Our target is a TIGR03067 domain-containing protein from a Planctomycetaceae bacterium, possibly just one domain of it.

Here is its sequence: MRVCTLVVMATVLMGAADGLPEDDRDRIQDTWVTISFEVNGRGAPPEAVKDIRTIFKDTDYVQKKGDEILEEGTFTLDPDKKPRQIDFTIGKGQDQGKDQFGIYELDGDTLKICVAAPGAEVRPTEFKTGPESQTVLVVMKRVKP

We start from this 70-residue minibinder: MSESARELLEFFLGAFRDPEQVSRMLYRFSGKPVDPDSDEDIERGLRALGYDESFPDYDELVEVLREALR

Computed backbone of the complex, before any changes:
């Protein structure tokens, strides 16, 4: 009786817990290669950015170009906001010690992030940049094994 | 000037309207501060973006960026 009840409860609890939606915090865990990079309404030449990789691991991120680390720090997601929100705390690089606020869209193997300038206490509301936006829009693809 | 060089300059000069923003972007890609009077620092930034002496109009790229940093 108790063994049957425990198994049923464990099965139901595991099933209910295992029936959770896709968690962005798990889905973002990977290496992502830059497809496009746009600042203030101007896109960088693809050749200049196609070797930039962003690695998300646990709550840490590293941005690399070739073997050179450009920036690293921590990140948090809030997938319950619309648009979904991503916050960076920059730990190493040009803007170390600053926070950077953004929005993201994670759609399969495509990750789109729009961020305000480091240290700015504002967050973008759209996935676009303009001449005076002081925002960056990055589109990335998941690196396949 | 080649089209590839023009695209790079249009990005830097169009997206960044003042010397400090140009310097910060070069710093971001090279991982090191850029002295506006140092061609070596400018060239390090260009190499980090994938542009070296073999790139068409490379010397013109360096010259234009030097002026943009002033």
């Amino acid at each position: 009786m108790r063994v049957c009840t425990l198994v049923v409860m464990a099965t139901v609890l595991m099933g209910a817990a295992d029936g959770l939606p896709e968690d962005d915090r798990d889905r973002i865990q990977d290496t992502w290669v830059t497809i496009s990079f746009e600042v203030n309404g101007r896109g960088a030449p693809p050749e200049a950015v196609k070797d930039i990789r962003t690695i998300f691991k646990d709550t840490d991120y590293v941005q690399k170009k070739g073997d050179e680390i450009l920036e690293e720090g921590t990140f948090t997601l809030d997938p319950d906001k619309k648009p979904r929100q991503i916050d960076f705390t920059i730990g190493k690089g040009q803007d170390q010690g600053k926070d950077q606020f953004g929005i993201y869209e994670l759609d399969g193997d495509t990750l789109k992030i729009c961020v305000a300038a480091p240290g700015a206490e504002v967050r973008p509301t759209e996935f676009k940049t303009g001449p005076e936006s002081q925002t960056v829009l990055v589109v990335m693809k998941r690196v396949k094994p | 000037m080649s089209e590839s060089a023009r695209e790079l300059l249009e990005f830097f000069l169009g997206a960044f309207r003042d010397p400090e923003q140009v310097s910060r972007m070069l710093y971001r890609f090279s991982g090191k501060p850029v002295d506006p009077d140092s061609d070596e620092d400018i060239e390090r930034g260009l190499r980090a973006l994938g542009y070296d002496e073999s790139f068409p109009d490379y010397d013109e790229l360096v010259e234009v960026l030097r002026e943009a940093l002033r």

The site includes the target's strand residues Phe37 and Val39, the stretch from Arg42 to Ile52, and polar residues such as Lys65 and Gln94. However plausible they look, all the structures and binding effects here are computed, not measured.

Each variant is made from the best design so far, the baseline, and compared with it. Edited residues belong to the binder, and the residues they touch belong to the target.

We begin with p.Tyr27Phe and p.Phe29Tyr, in the second helix. Tyr27 rests against Gln94, and Phe29 against Phe37 and Ile52. Predicted binding strength seems lower than for the baseline. No reliable pose emerges, and we cannot separate the two edits.

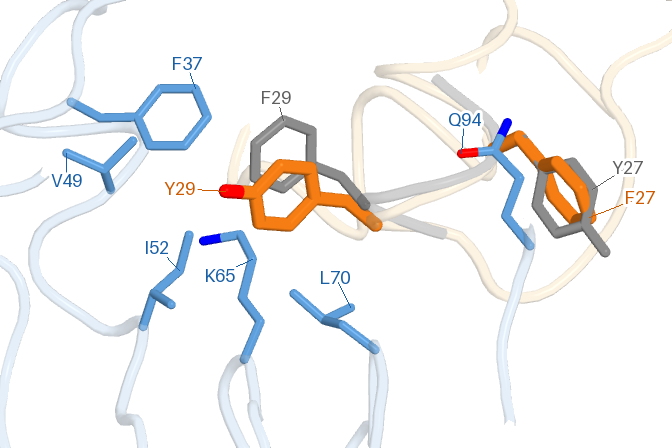
Here p.Tyr27Phe and p.Phe29Tyr are overlaid on the earlier pose, with old side chains gray, new ones orange, and target residues, including Phe37, Ile52 and Gln94, blue. Only one of the repeated predictions is pictured each time, with dashes for its possible hydrogen bonds; a bond that most other predictions lack is treated as absent in the text.

Next, p.Tyr51Ile replaces a loop tyrosine that touches the target's Ala48. The model expects binding to fall. The complex is uncertain; perhaps a short, branched side chain cannot stand in for the ring.

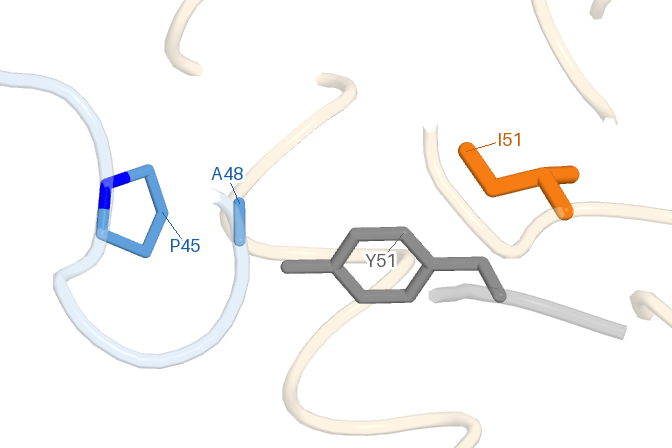
The p.Tyr51Ile edit appears beside the target's Pro45 and Ala48.

Now we pair p.Phe11Asp with p.Arg28Asn. Phe11, in the first helix, covers Phe37, Val39 and Arg42 through Pro45. Arg28 hydrogen-bonds to Gln63 and forms a salt bridge with Glu71. Predicted engagement of the target intensifies greatly, and this becomes the baseline.

The pose shifts. Asp11 makes a salt bridge and a backbone hydrogen bond with Arg42, while Asn28 hydrogen-bonds to Gln94. The binder's Leu8 leaves Pro45, and its Phe12 settles onto Val39, Gly43 and Ala44. A neighboring ring thus takes over much of the patch, though neither edit can claim the gain alone.

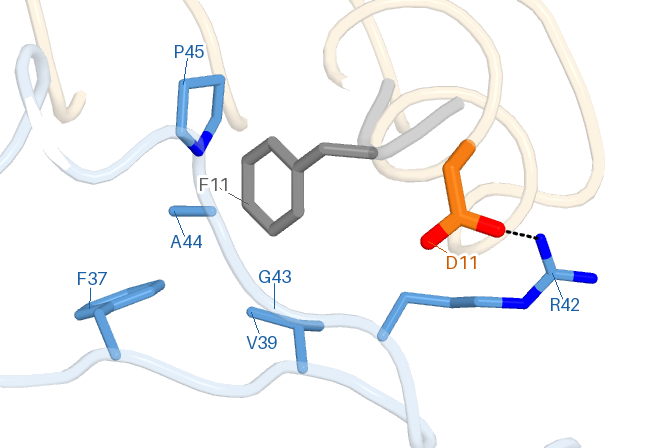
The p.Phe11Asp edit is shown with the target's Phe37, Val39 and Arg42 through Pro45.

Take p.Phe12Tyr with p.Phe16Val. Phe12 lies across Val39 and Gly43 through Pro45, and the loop residue Phe16 also touches Val39. With both introduced, binding is predicted to weaken sharply. There is no dependable pose; the added hydroxyl, the lost ring or both could be responsible.

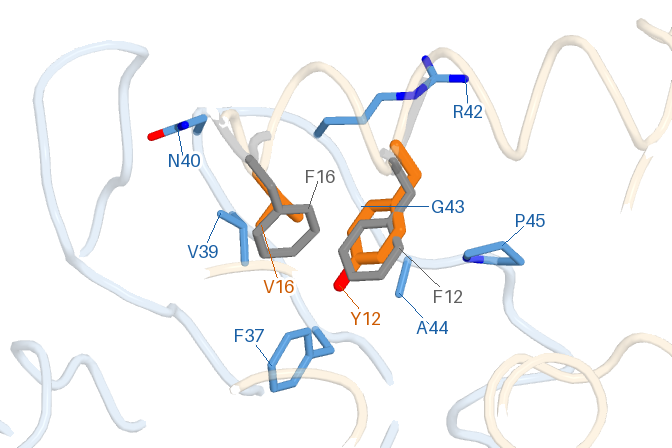
Both p.Phe12Tyr and p.Phe16Val appear near the target's Val39, Gly43 and Pro45.

With p.Phe12Trp we change only the ring covering Val39 and Gly43 through Pro45. The variant gains predicted affinity, and we carry it forward. Tryptophan keeps those contacts and adds Phe37 and Arg42. Its broader face probably buries more of a patch where glycine and alanine let a ring come close.

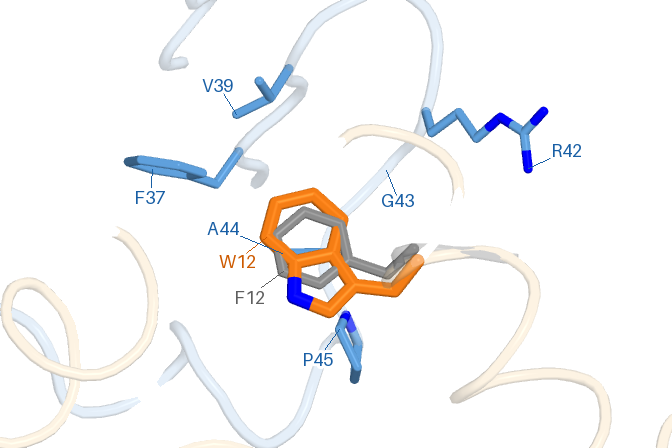
The p.Phe12Trp edit is drawn with the target's Phe37, Val39 and Arg42 through Pro45.

Now consider p.Phe29Tyr by itself. In this baseline, Phe29 sits among the target's Phe37, Ala48, Val49 and Ile52. The modelled interaction loses much of its strength. Tyrosine retains only Ala48 and Ile52, suggesting that these greasy surroundings accommodate a hydroxyl poorly.

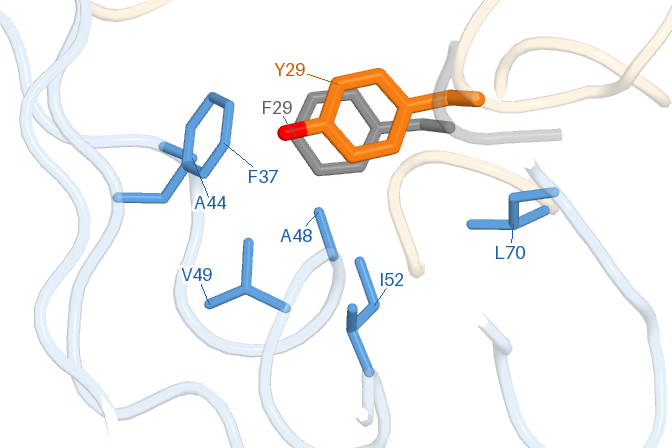
The p.Phe29Tyr edit sits among the target's Phe37, Ala48, Val49 and Ile52.

In the third helix, p.Ala48Glu replaces a binder alanine that makes a backbone hydrogen bond with Lys65. Predicted binding strength seems lower than the baseline's. Glutamate keeps that bond and adds a salt bridge to Lys65, but the binder's Phe16 loses Val39. The new charge pair may not repay the lost packing.

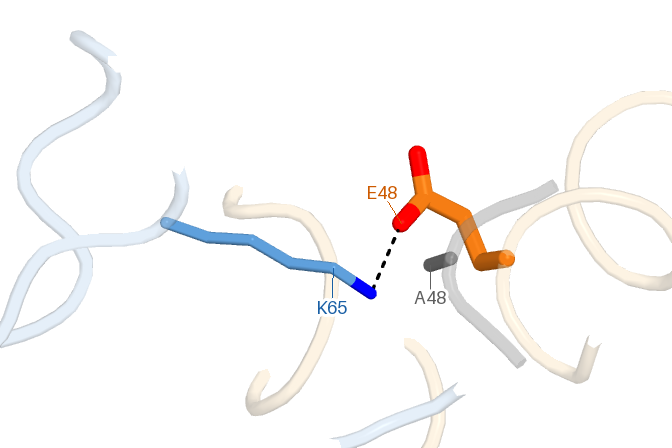
The binder's p.Ala48Glu edit is shown with the target's Lys65.

With p.Phe29Lys we return to the ring nestled among the target's Phe37, Ala48, Val49 and Ile52. The model expects binding to fall steeply. It finds no convincing pose, plausibly because burying a charge among nonpolar side chains is costly.

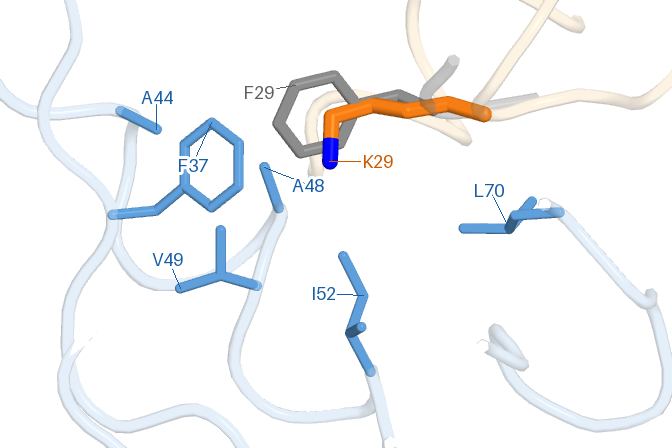
Here p.Phe29Lys is overlaid on the earlier pose, near the target's Phe37, Val49 and Ile52.

Next come p.Ala15Val and p.Arg17Tyr. Ala15 touches Val39 and Arg42 and makes a backbone hydrogen bond with Asn40, while Arg17 only grazes Gln134. Predicted engagement wanes markedly. Tyr17 hydrogen-bonds to the backbone of Pro131, and Val15 keeps the packing but loses the Asn40 bond. Crowding by valine is one possibility, but the edits are not separated.

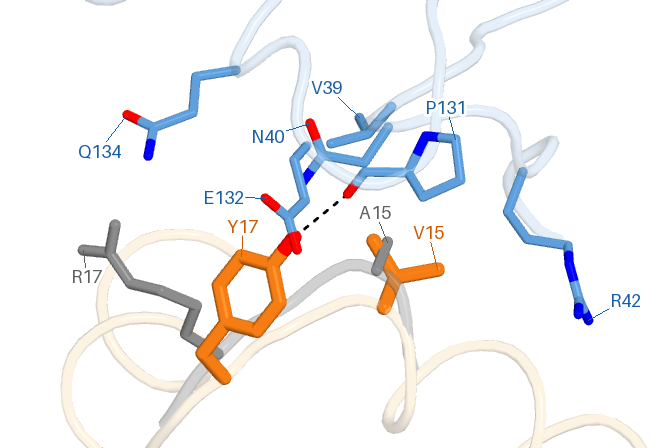
The edits p.Ala15Val and p.Arg17Tyr appear with the target's Val39, Asn40, Arg42 and Pro131.

The edit p.Glu10Asp shortens a first-helix residue with no lasting target contact. If it is introduced, binding is expected to weaken. Aspartate makes no stable contact either, so the interface offers no explanation, although aspartate generally suits helices less well.

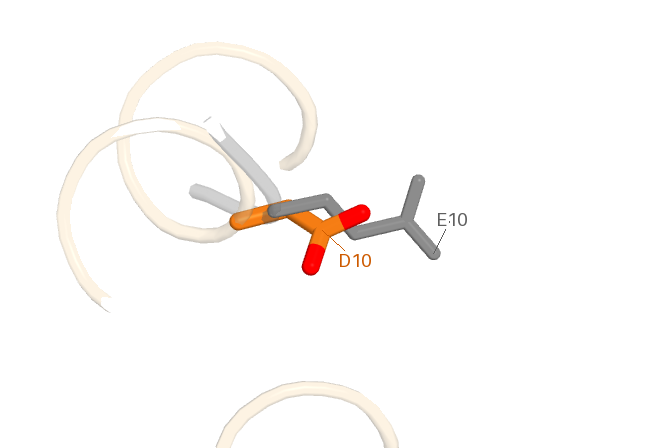
The p.Glu10Asp edit is shown with no target residue close enough to draw.

Now p.Phe16Ile swaps out the loop ring that leans on Val39. The variant loses a great deal of predicted affinity. Isoleucine still touches Val39, but the binder's Trp12 and Ala15 no longer do, and Asp11 loses its backbone bond with Arg42. Phenylalanine may help seat the whole first helix.

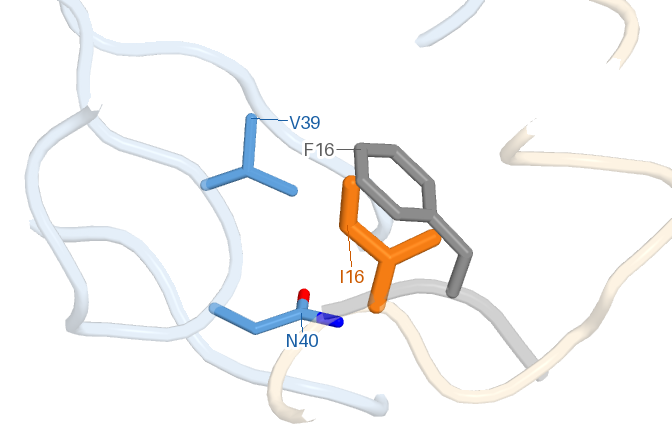
The p.Phe16Ile edit lies beside the target's Val39 and Asn40.

With p.Asn28Met we replace the hydrogen-bonding partner of Gln94. The computed interaction loses considerable strength against the baseline. Methionine packs against Phe37, Ile52 and Leu70, and the pose shifts. The binder's Met25 and Phe29 find new contacts, but its Trp12 loses Phe37, Val39 and Gly43. The added hydrophobic contact apparently comes at the tryptophan's expense.

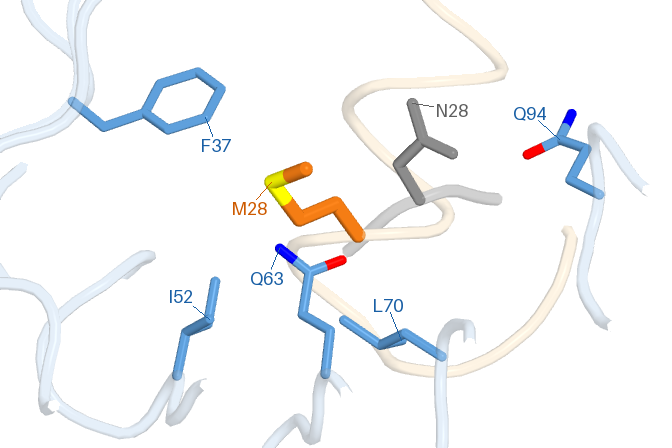
The p.Asn28Met edit is drawn with the target's Phe37, Ile52, Leu70 and Gln94.

Next, p.Phe16Tyr adds a hydroxyl to the ring touching Val39. Predicted binding strength seems lower than for the baseline. The Val39 contact remains, so contacts alone don't explain this. The drop is smaller than with isoleucine, hinting that ring shape matters.

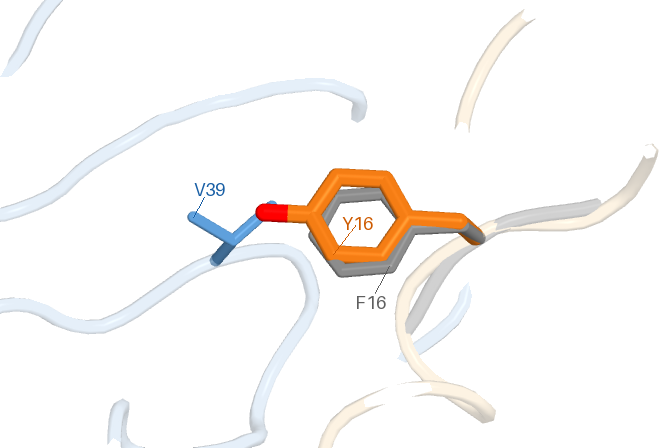
The p.Phe16Tyr edit appears beside the target's Val39.

The edit p.Asp11Gln removes the charge from a residue with both a salt bridge and a backbone hydrogen bond to Arg42. The model expects binding to hold, and the baseline stays. Glutamine keeps only the backbone bond, and the binder's Leu49 slips off the target's Ala48. The salt bridge therefore looks dispensable.

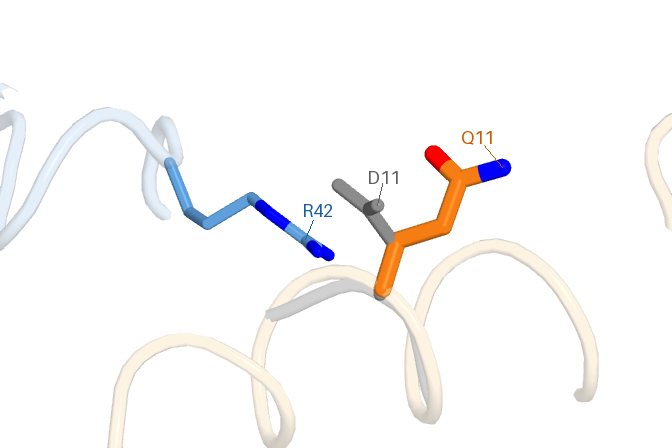
The p.Asp11Gln edit is shown with the target's Arg42.

We now combine p.Asp11Glu and p.Trp12Phe. Asp11 pairs with Arg42, and Trp12 spans Phe37, Val39 and Arg42 through Pro45. Predicted engagement wanes. Glu11 keeps the backbone bond without the salt bridge, and Phe12 misses Phe37 and Arg42. The earlier single edits point toward the smaller ring, though glutamate may contribute.

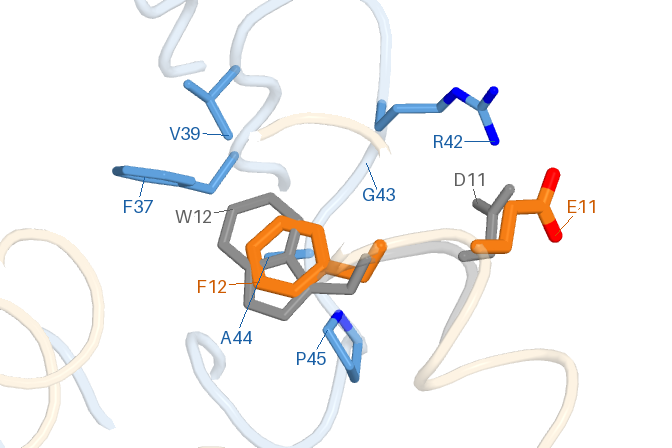
Both p.Asp11Glu and p.Trp12Phe appear with the target's Phe37, Val39 and Arg42 through Pro45.

Then we have p.Ala15Glu with p.Tyr51Leu. Ala15 sits against Val39 and Arg42 and bonds with Asn40, while Tyr51 now rests on Pro45. If both are introduced, binding is predicted to weaken severely. No pose can be trusted; either a bulky charge at 15 or the missing ring at 51 could be the cause.

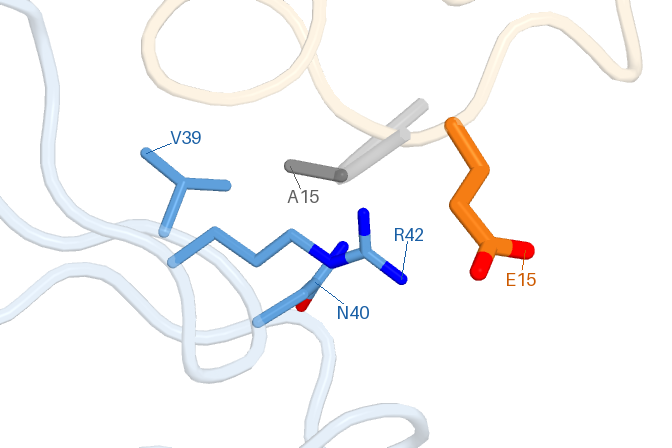
Here p.Ala15Glu is overlaid on the earlier pose, beside the target's Val39, Asn40 and Arg42.

With p.Tyr51Phe we take the hydroxyl off the ring resting on Pro45. The variant gains predicted affinity and becomes the baseline. Phenylalanine stays on Pro45, while the binder's Leu49 loses the target's Ala48. No new contact explains the gain; perhaps a wholly nonpolar ring is cheaper to bury against proline.

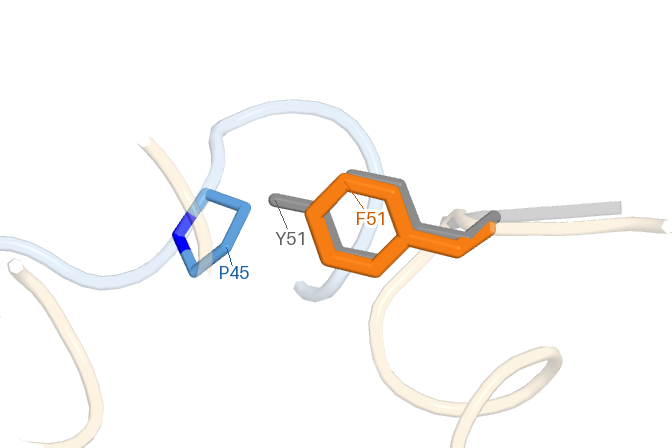
The p.Tyr51Phe edit lies beside the target's Pro45.

The edit p.Trp12Leu replaces the ring spanning Phe37, Val39 and Arg42 through Pro45. The modelled interaction loses much of the baseline's strength. No credible pose remains, probably because leucine is too small to cover this surface.

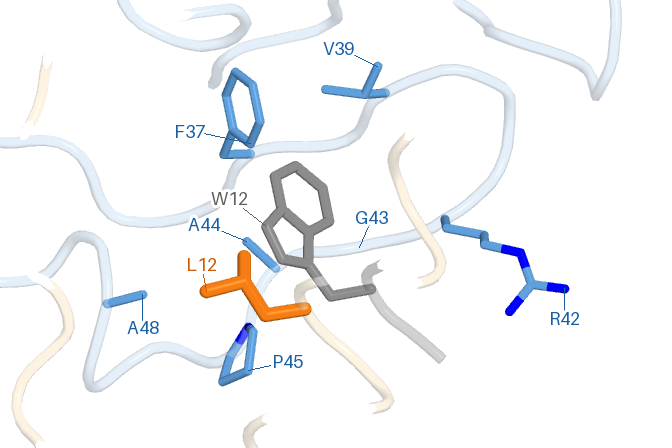
The p.Trp12Leu edit is drawn with the target's Phe37, Val39 and Arg42 through Pro45.

The best design overall therefore carries p.Phe11Asp, p.Phe12Trp, p.Arg28Asn and p.Tyr51Phe. It has a confidently modelled interface and is predicted to bind far better than the start.

Here is its sequence: MSESARELLEDWLGAFRDPEQVSRMLYNFSGKPVDPDSDEDIERGLRALGFDESFPDYDELVEVLREALR

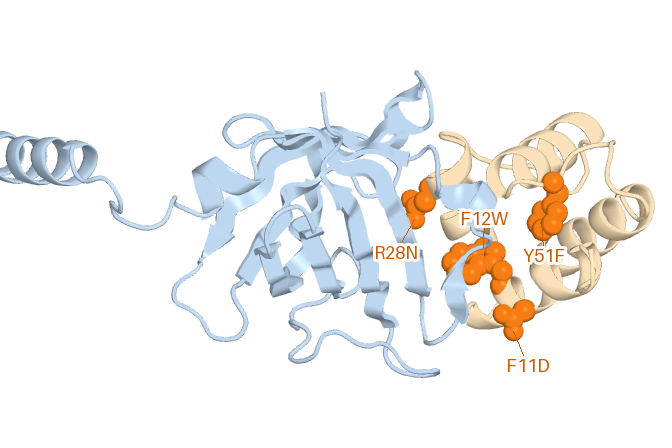
The final complex shows the target in pale blue and the binder in pale orange, with side chains that differ from the start as orange spheres.

So what does this target want? The predictions favor aromatic rings on its nonpolar surface: tryptophan at binder position 12, reaching from Phe37 to Pro45, and phenylalanines at 16 against Val39, at 29 among Phe37, Val49 and Ile52, and at 51 on Pro45.

Around those rings, they favor asparagine at 28 for its bond to the target's Gln94, and either aspartate or glutamine at 11, beside the target's Arg42. Alanine at 15 looks worth keeping, though it is only ever changed in pairs. They argue against hydroxyls on the three phenylalanines, aliphatic replacements for the rings, and lysine at 29. They also warn against additions such as methionine at 28 or glutamate at 48, whose new contacts come with a loss of aromatic packing on the target's Val39.